# Nanobody design review: a Caudoviricetes tail tube protein

The target was a tail tube protein from unclassified Caudoviricetes, possibly a single domain of it.

Target sequence: MEKLRRIMIGEKTYPFKIDLNVLEMVQEKYGSVKAFERELFGWRYRKDAEGKQMYSSDGVPMIYIVEPAVTAVKMILPAAVMEGLQIEADEHNRQMEEITEDYILHNCNVPYMDLCVMLQEEFSRCFAAKK

Starting nanobody, numbered sequentially along the chain: EVQLVESGGGLVQPGGSLRLSCAASGSILSRFPMAWYRQAPGKGRELVAGITVRGDTDYADSVKGRFTISRDNAKNTLYLQMNSLRPEDTAVYYCAFDLGFLWDEDGPNYWGQGTLVTVSS

Predicted structure:
């Protein structure tokens, strides 16, 4: 039985999962999973006035930090929750709980940066080597 | 700009202690998982200790129980307390963070310049 991470939405907790189904949606919307990762983690490549990538003296691409993009969070949070609900429904041979994206977005009261960290950690789990 | 500067290395006798510091810019500690790596002469870099944004820690087996990673987000400083040092701990120590967890192994990993720790009689 898979143990899913959970998040408070309204007055109860909901499962959420980022898996291939969610990553497909990400790729369709952002053109690449890597582009989405930059938005979710909140950083940009630093370009000069001519649009060329800037590098440190050690040859490392320069970046700058920005806030995690709200648009990325709004896209992936409902997708992850619905995927988690579908997984639990399938595991217990039940019909998935009906819920809308708007309900999830309106009723997630987790402080924004905590929400971002939860989503960043679940996203990273998809790419971590399992031991 | 993103900068990482390690300090606190030096020469110490076996059984001694050192505390390494990493000054990080750009609010990195509160935004990204952080880690200490080390590289002994002629060897690859190896993970020593990591800390997540939420504060969860993990350690290489070779240092578990002797080293402690910690951070002070208000000072933008990451620490590595090293106790019961052994000659095998001799290495250049680097503080680092990753921009994400994608499998693009050629993507940038950000490292400081390193600080040398030498453990010898």
């Amino acid at each position: 039985m898979e143990k899913l991470r959970r998040i408070m939405i309204g007055e109860k907790t909901y499962p959420f999962k980022i898996d291939l189904n969610v990553l497909e949606m990400v790729q369709e919307k952002y053109g690449s999973v890597k582009a989405f990762e930059r938005e979710l983690f909140g950083w940009r490549y630093r370009k000069d006035a001519e649009g060329k990538q800037m590098y440190s003296s050690d040859g490392v691409p320069m970046i700058y930090i920005v806030e995690p993009a709200v648009t990325a969070v709004k896209m992936i949070l409902p997708a992850a929750v619905m995927e988690g609900l579908q997984i639990e429904a399938d595991e217990h041979n039940r019909q998935m709980e009906e819920i809308t994206e708007d309900y999830i977005l309106h009723n997630c009261n987790v402080p924004y940066m905590d929400l971002c960290v939860m989503l960043q950690e679940e996203f990273s789990r998809c790419f971590a080597a399992k031991k | 700009e993103v900068q990482l500067v390690e300090s606190g290395g030096g020469l110490v006798q076996p059984g001694g202690s050192l505390r390494l510091s990493c000054a990080a810019s750009g609010s990195i500690l509160s935004r990204f998982p952080m880690a200490w790596y080390r590289q002994a002469p002629g060897k690859g870099r190896e993970l020593v200790a990591g800390i997540t944004v939420r504060g969860d820690t993990d350690y290489a087996d070779s240092v578990k129980g002797r080293f402690t990673i910690s951070r002070d987000n208000a000072k933008n400083t990451l620490y590595l307390q090293m106790n019961s040092l052994r000659p095998e701990d001799t290495a250049v120590y680097y503080c680092a963070f990753d921009l994400g967890f994608l499998w693009d192994e050629d993507g940038p990993n950000y490292w400081g310049q390193g600080t040398l720790v030498t453990v010898s009689s």

All structures and outcomes here were computed, not measured in an experiment.

## 1. Positions 54, 102 and 103

Arg54→Trp, Leu102→Met and Trp103→Val modified the binder, and its predicted affinity fell sharply. In CDR2, Arg54 had formed a salt bridge with target Glu121, which tryptophan cannot do. In CDR3, Leu102 and Trp103 had both rested against target Phe127. The variant had no reliable pose, so the responsible mutation was unclear.

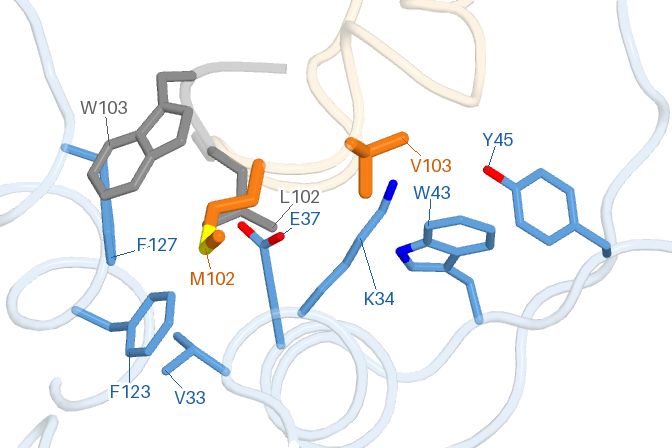
Leu102→Met and Trp103→Val near target Val33, Lys34 and Phe127, with old side chains gray, new ones orange and target residues blue. The close-ups each come from a single predicted structure, whose polar contacts are dashed; the text counts only contacts that most of the models share.

## 2. Positions 26, 53 and 110

Gly26→Tyr, Val53→Tyr and Tyr110→Trp appeared highly detrimental to predicted binding. Gly26 had made no lasting contact, Val53 had touched target Val117, and Tyr110 had hydrogen-bonded to the backbone of target Pro61. All three replacements added bulk, which may have crowded the site, but no dependable pose emerged.

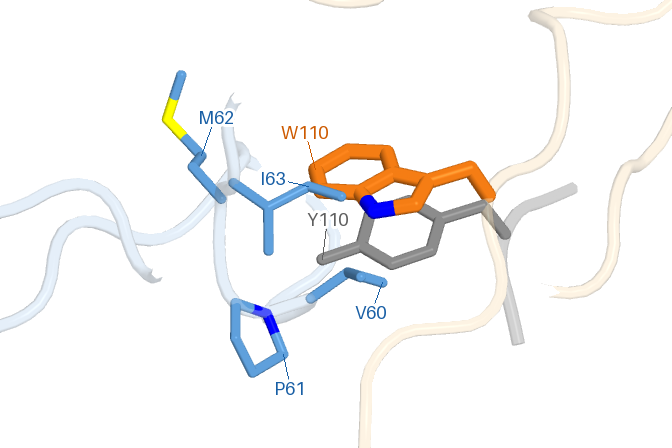
Tyr110→Trp near target Val60, Pro61 and Ile63.

## 3. Positions 98, 99 and 108

With Asp98→Arg, Leu99→Tyr and Pro108→Tyr in CDR3, the modelled association improved, and this variant became the baseline. Tyr99 preserved leucine's backbone hydrogen bond to target Trp43 and its packing against Trp43 and Ile63. Tyr108 hydrogen-bonded to target Lys34, where proline had made no steady contact; position 98 stayed out of contact.

Binder Phe97 and Phe101 gained packing against target Ile63 and Phe41, respectively, while Tyr110 lost its hydrogen bond. No single mutation could be credited.

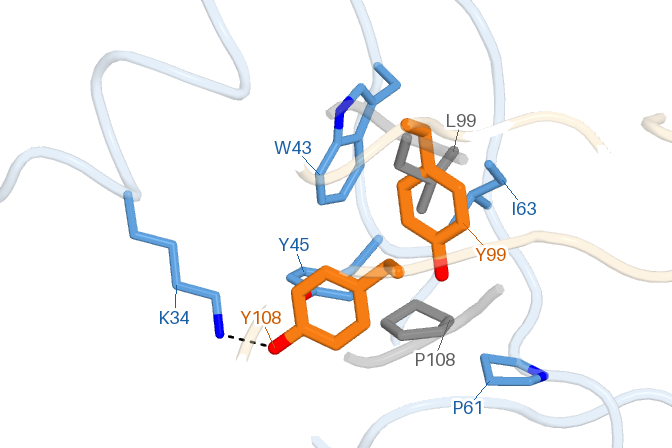
Leu99→Tyr and Pro108→Tyr near target Lys34, Trp43 and Ile63.

## 4. Positions 32, 101 and 108

This variant carried Phe32→Tyr, Phe101→Val and Tyr108→Leu, and the predicted outcome was a loss of affinity. In CDR1, Tyr32 added hydrogen bonds to the backbone of target Phe41 and Gly42. However, Val101 left target Phe41 for Phe123 and Phe127, and Leu108 traded the bond to target Lys34 for packing against Trp43. Binder Arg31 also lost touch with target Pro68. The losses may have outweighed the new bonds.

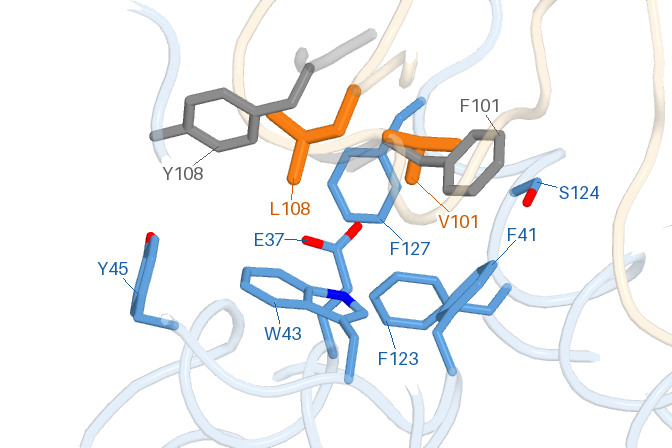
Phe101→Val and Tyr108→Leu near target Phe41, Trp43 and Phe127.

## 5. Position 102

Judged against the baseline, the Leu102→Ser variant had a firmer predicted hold, and it was carried forward. Leucine had lain against target Val33, Lys34, Glu37 and Phe127. Serine kept the Phe127 contact and the backbone bond to Glu37, and added a side-chain hydrogen bond to Glu37. Binder Trp103 took up contact with target Val33. A small hydroxyl group probably suited these charged neighbours better than a hydrocarbon.

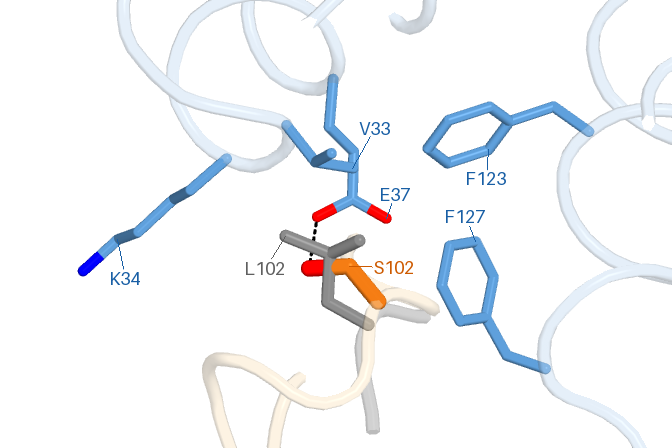
Leu102→Ser near target Lys34, Glu37 and Phe127.

## 6. Position 31

Arg31→Lys altered CDR1, and predicted affinity dropped steeply. Arginine had hydrogen-bonded to the backbone of target Phe41 and Val66 and touched Pro68 and Met113. Lysine only met target Ile65. New contacts elsewhere, including a salt bridge from binder Arg45 to target Asp58, did not compensate. Charge was conserved, so arginine's reach and multiple hydrogen-bond donors probably mattered.

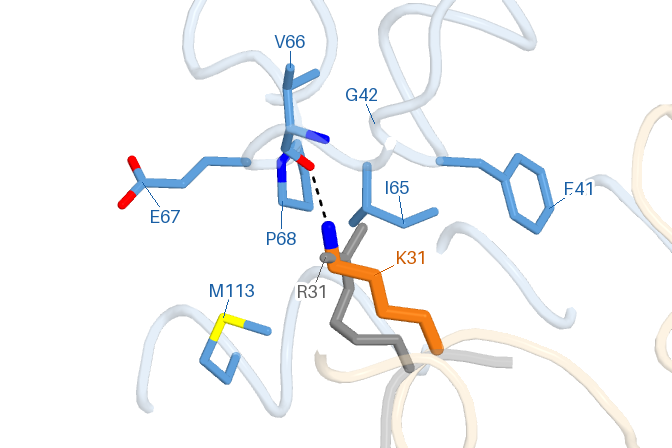
Arg31→Lys near target Phe41, Ile65 and Val66.

## 7. Positions 101, 104 and 108

Phe101→Met, Asp104→Ile and Tyr108→His appeared very damaging to computed binding. Met101 retained phenylalanine's partners, and Ile104 gained contact with target Lys34. His108 made no steady contact, although tyrosine had only grazed the target in this baseline, and binder Trp103 left target Val33. These modest changes did not explain so large a decline.

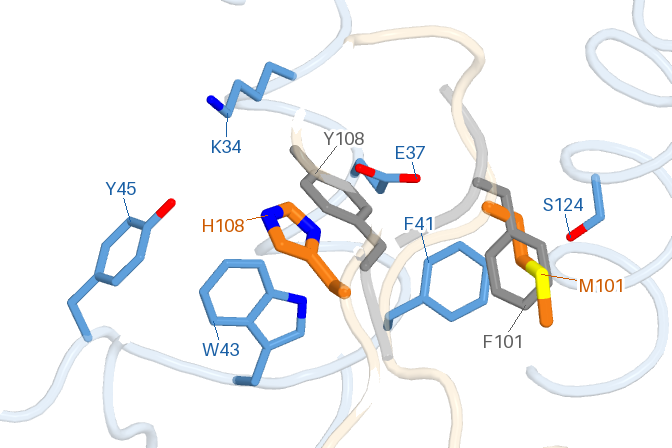
Phe101→Met and Tyr108→His near target Lys34, Glu37 and Phe41.

## 8. Position 103

With Trp103→Gly, the predicted association strengthened, giving a new baseline. Tryptophan had packed against target Val33 and Phe127, whereas glycine made no lasting contact. The contacts did not account for the gain; less bulk or greater backbone freedom may have helped CDR3 settle.

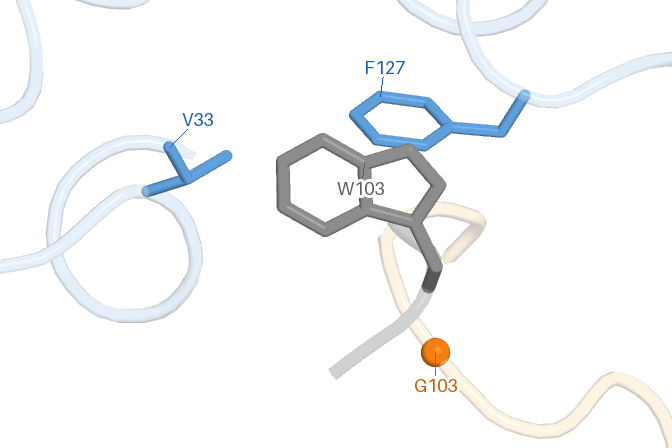
Trp103→Gly near target Val33 and Phe127.

## 9. Position 32

The mutation was Phe32→Trp, and the prediction was a large loss of affinity. Phenylalanine had rested on target Ile65, but with tryptophan the binder could not be placed reliably. The double ring may have been too large for this site.

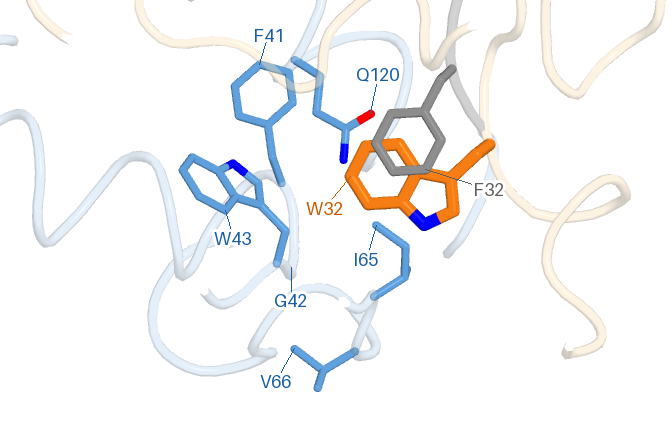
Phe32→Trp near target Phe41, Trp43 and Ile65.

## 10. Positions 32, 58 and 107

Relative to the baseline, the variant with Phe32→Tyr, Asp58→Glu and Gly107→Glu had a tighter modelled hold, and all three mutations were kept. Tyr32 retained target Ile65, added packing against Phe41 and again bonded to the Phe41 and Gly42 backbone. Glu107 formed a new salt bridge with target Lys34, while binder position 58 remained out of contact.

Binder Ser102 also gained a hydrogen bond to target Lys34, and Tyr108 one to target Glu37. The richer polar network plausibly helped, but Tyr32 had also appeared in the weaker variant 4, and no mutation was isolated.

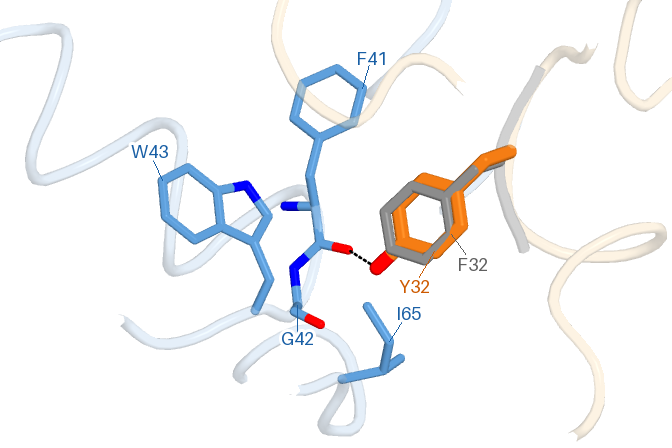
Phe32→Tyr near target Phe41, Gly42 and Ile65.

## 11. Positions 97, 99 and 107

Phe97→Leu, Tyr99→Thr and Glu107→Arg changed CDR3, and expected affinity fell greatly, with no trustworthy pose. Phe97 had no steady contact in this baseline. Threonine offered less surface than Tyr99 for target Trp43 and Ile63, and arginine put a positive charge where Glu107 had paired with target Lys34. Either could have contributed.

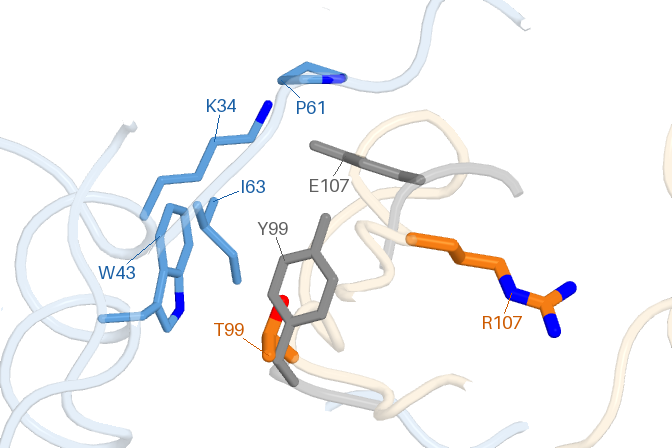
Tyr99→Thr and Glu107→Arg near target Lys34, Trp43 and Ile63.

## 12. Position 102

Ser102→Leu appeared strongly unfavourable for predicted binding. Leucine regained its hydrophobic contacts, including target Val33, but of serine's hydrogen bonds to target Lys34 and Glu37, only the backbone bond to Glu37 survived. Binder Tyr108 lost its bond to Glu37 too. Mirroring variant 5, this suggested that polar bonding mattered more here than extra packing.

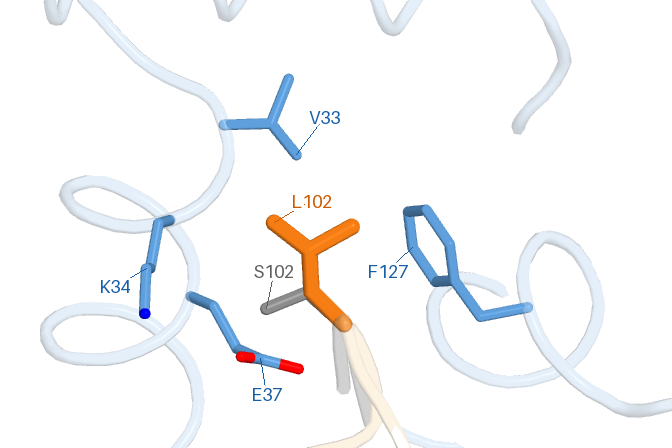
Ser102→Leu near target Val33, Lys34 and Glu37.

## 13. Position 102

With Ser102→Gly, the modelled association deteriorated badly, and no clear pose remained. Glycine removed the hydroxyl that had engaged target Lys34 and Glu37 and may have loosened the loop. Small size alone was apparently insufficient.

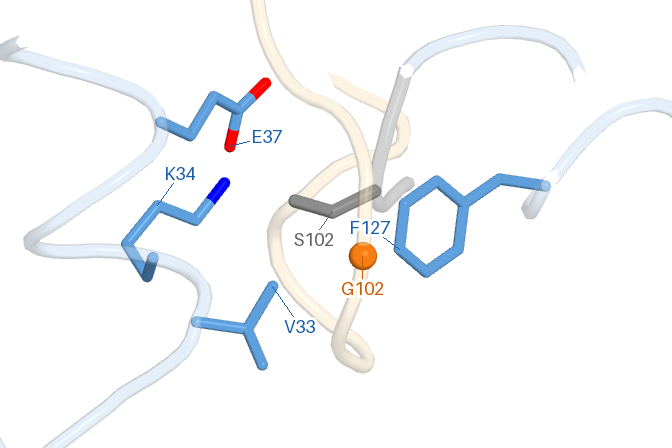
Ser102→Gly near target Lys34, Glu37 and Phe127.

## 14. Positions 54, 101 and 102

This variant combined Arg54→Gln, Phe101→Tyr and Ser102→Leu, for a large predicted loss of affinity. Gln54 lost the salt bridge and only brushed target Val117, Met118 and Glu121. Tyr101 kept phenylalanine's contacts and added target Phe127. Leu102 again gave up hydrogen bonds, and the Glu107 salt bridge and Tyr108's bond to target Glu37 disappeared. Since Leu102 alone had been very costly, the other mutations could not be judged.

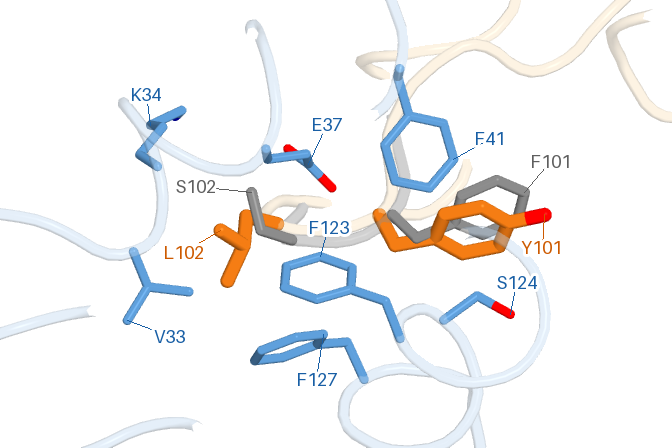
Ser102→Leu and Phe101→Tyr near target Glu37, Phe41 and Phe127.

## 15. Position 108

Compared with the baseline, the Tyr108→Lys variant had a far looser predicted hold. Tyrosine had hydrogen-bonded to target Lys34 and Glu37 while leaning on Trp43; lysine sustained none of these contacts. The ring probably positioned the hydroxyl, and a positive charge may have been unwelcome beside Lys34.

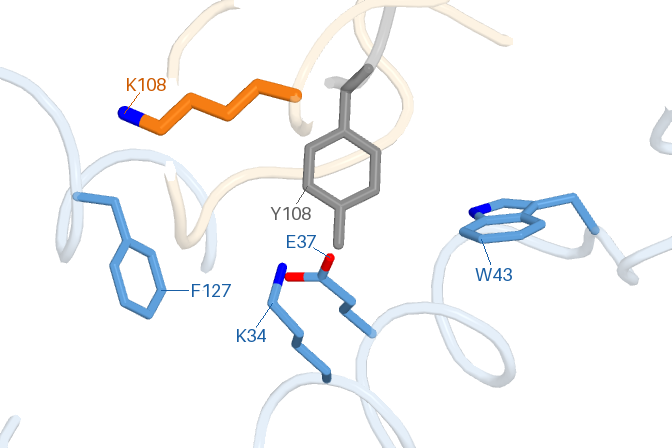
Tyr108→Lys near target Lys34, Glu37 and Trp43.

## 16. Positions 98, 99 and 102

Arg98→Lys, Tyr99→Leu and Ser102→Ala modified the binder, and its computed affinity fell markedly. Position 98 still made no steady contact, and Leu99 matched tyrosine's partners. Ala102 kept target Phe127 and the backbone bond to Glu37 but lost serine's other hydrogen bonds. Binder Phe101 gained target Phe127, while Tyr108 lost its bond to target Lys34. The missing hydroxyl was a plausible cause, though it was not tested alone.

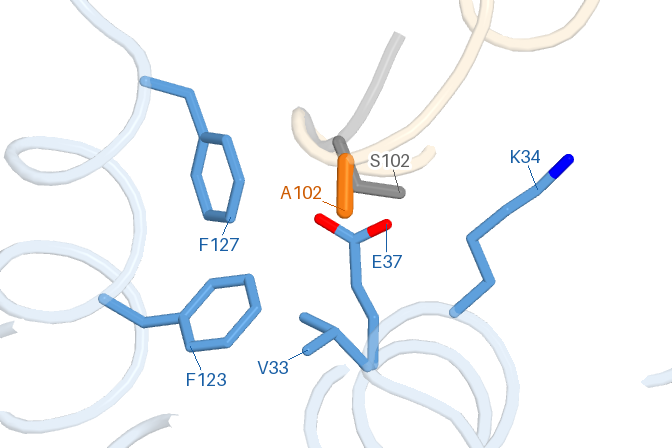
Ser102→Ala near target Lys34, Glu37 and Phe127.

## The resulting design and what the target wants

Variant 10, which included the mutations from variants 3, 5 and 8, was the best overall. It was predicted to bind far better than the starting nanobody, with a confidently modelled interface.

Final sequence: EVQLVESGGGLVQPGGSLRLSCAASGSILSRYPMAWYRQAPGKGRELVAGITVRGDTEYADSVKGRFTISRDNAKNTLYLQMNSLRPEDTAVYYCAFRYGFSGDEDEYNYWGQGTLVTVSS

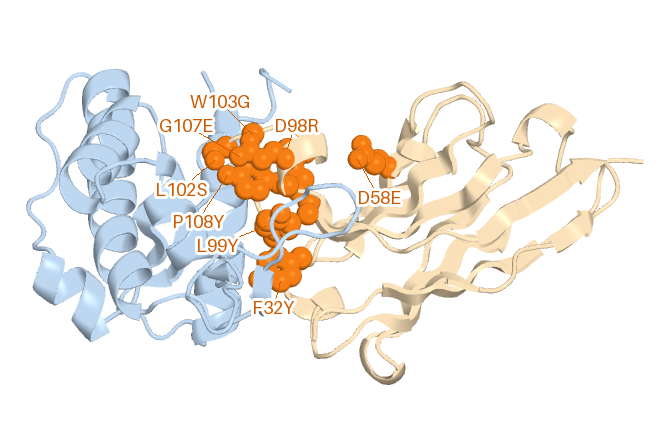
The whole final complex, with the target pale blue, the binder pale orange and side chains that differ from the start as orange spheres.

The predictions favoured polar CDR3 partners for target Lys34 and Glu37: serine at binder position 102, tyrosine at 108 and, less certainly, glutamate at 107. In CDR1, they favoured Arg31 bonding to the backbone of target Phe41 and Val66, with Tyr32, never tested alone, bonding to that of Phe41 and Gly42.

The best design also placed Tyr99 against target Trp43 and Ile63, Phe101 against target Phe41 and Ser124, and Val53 and Arg54 against target Val117, with Arg54 pairing with Glu121. These were changed only in combinations, so the evidence for each was weaker.

Single mutations argued against lysine at binder positions 31 and 108, tryptophan at 32 and 103, and leucine or glycine at 102. Overall, the predictions favoured well-placed hydrogen bonds over added hydrophobic bulk.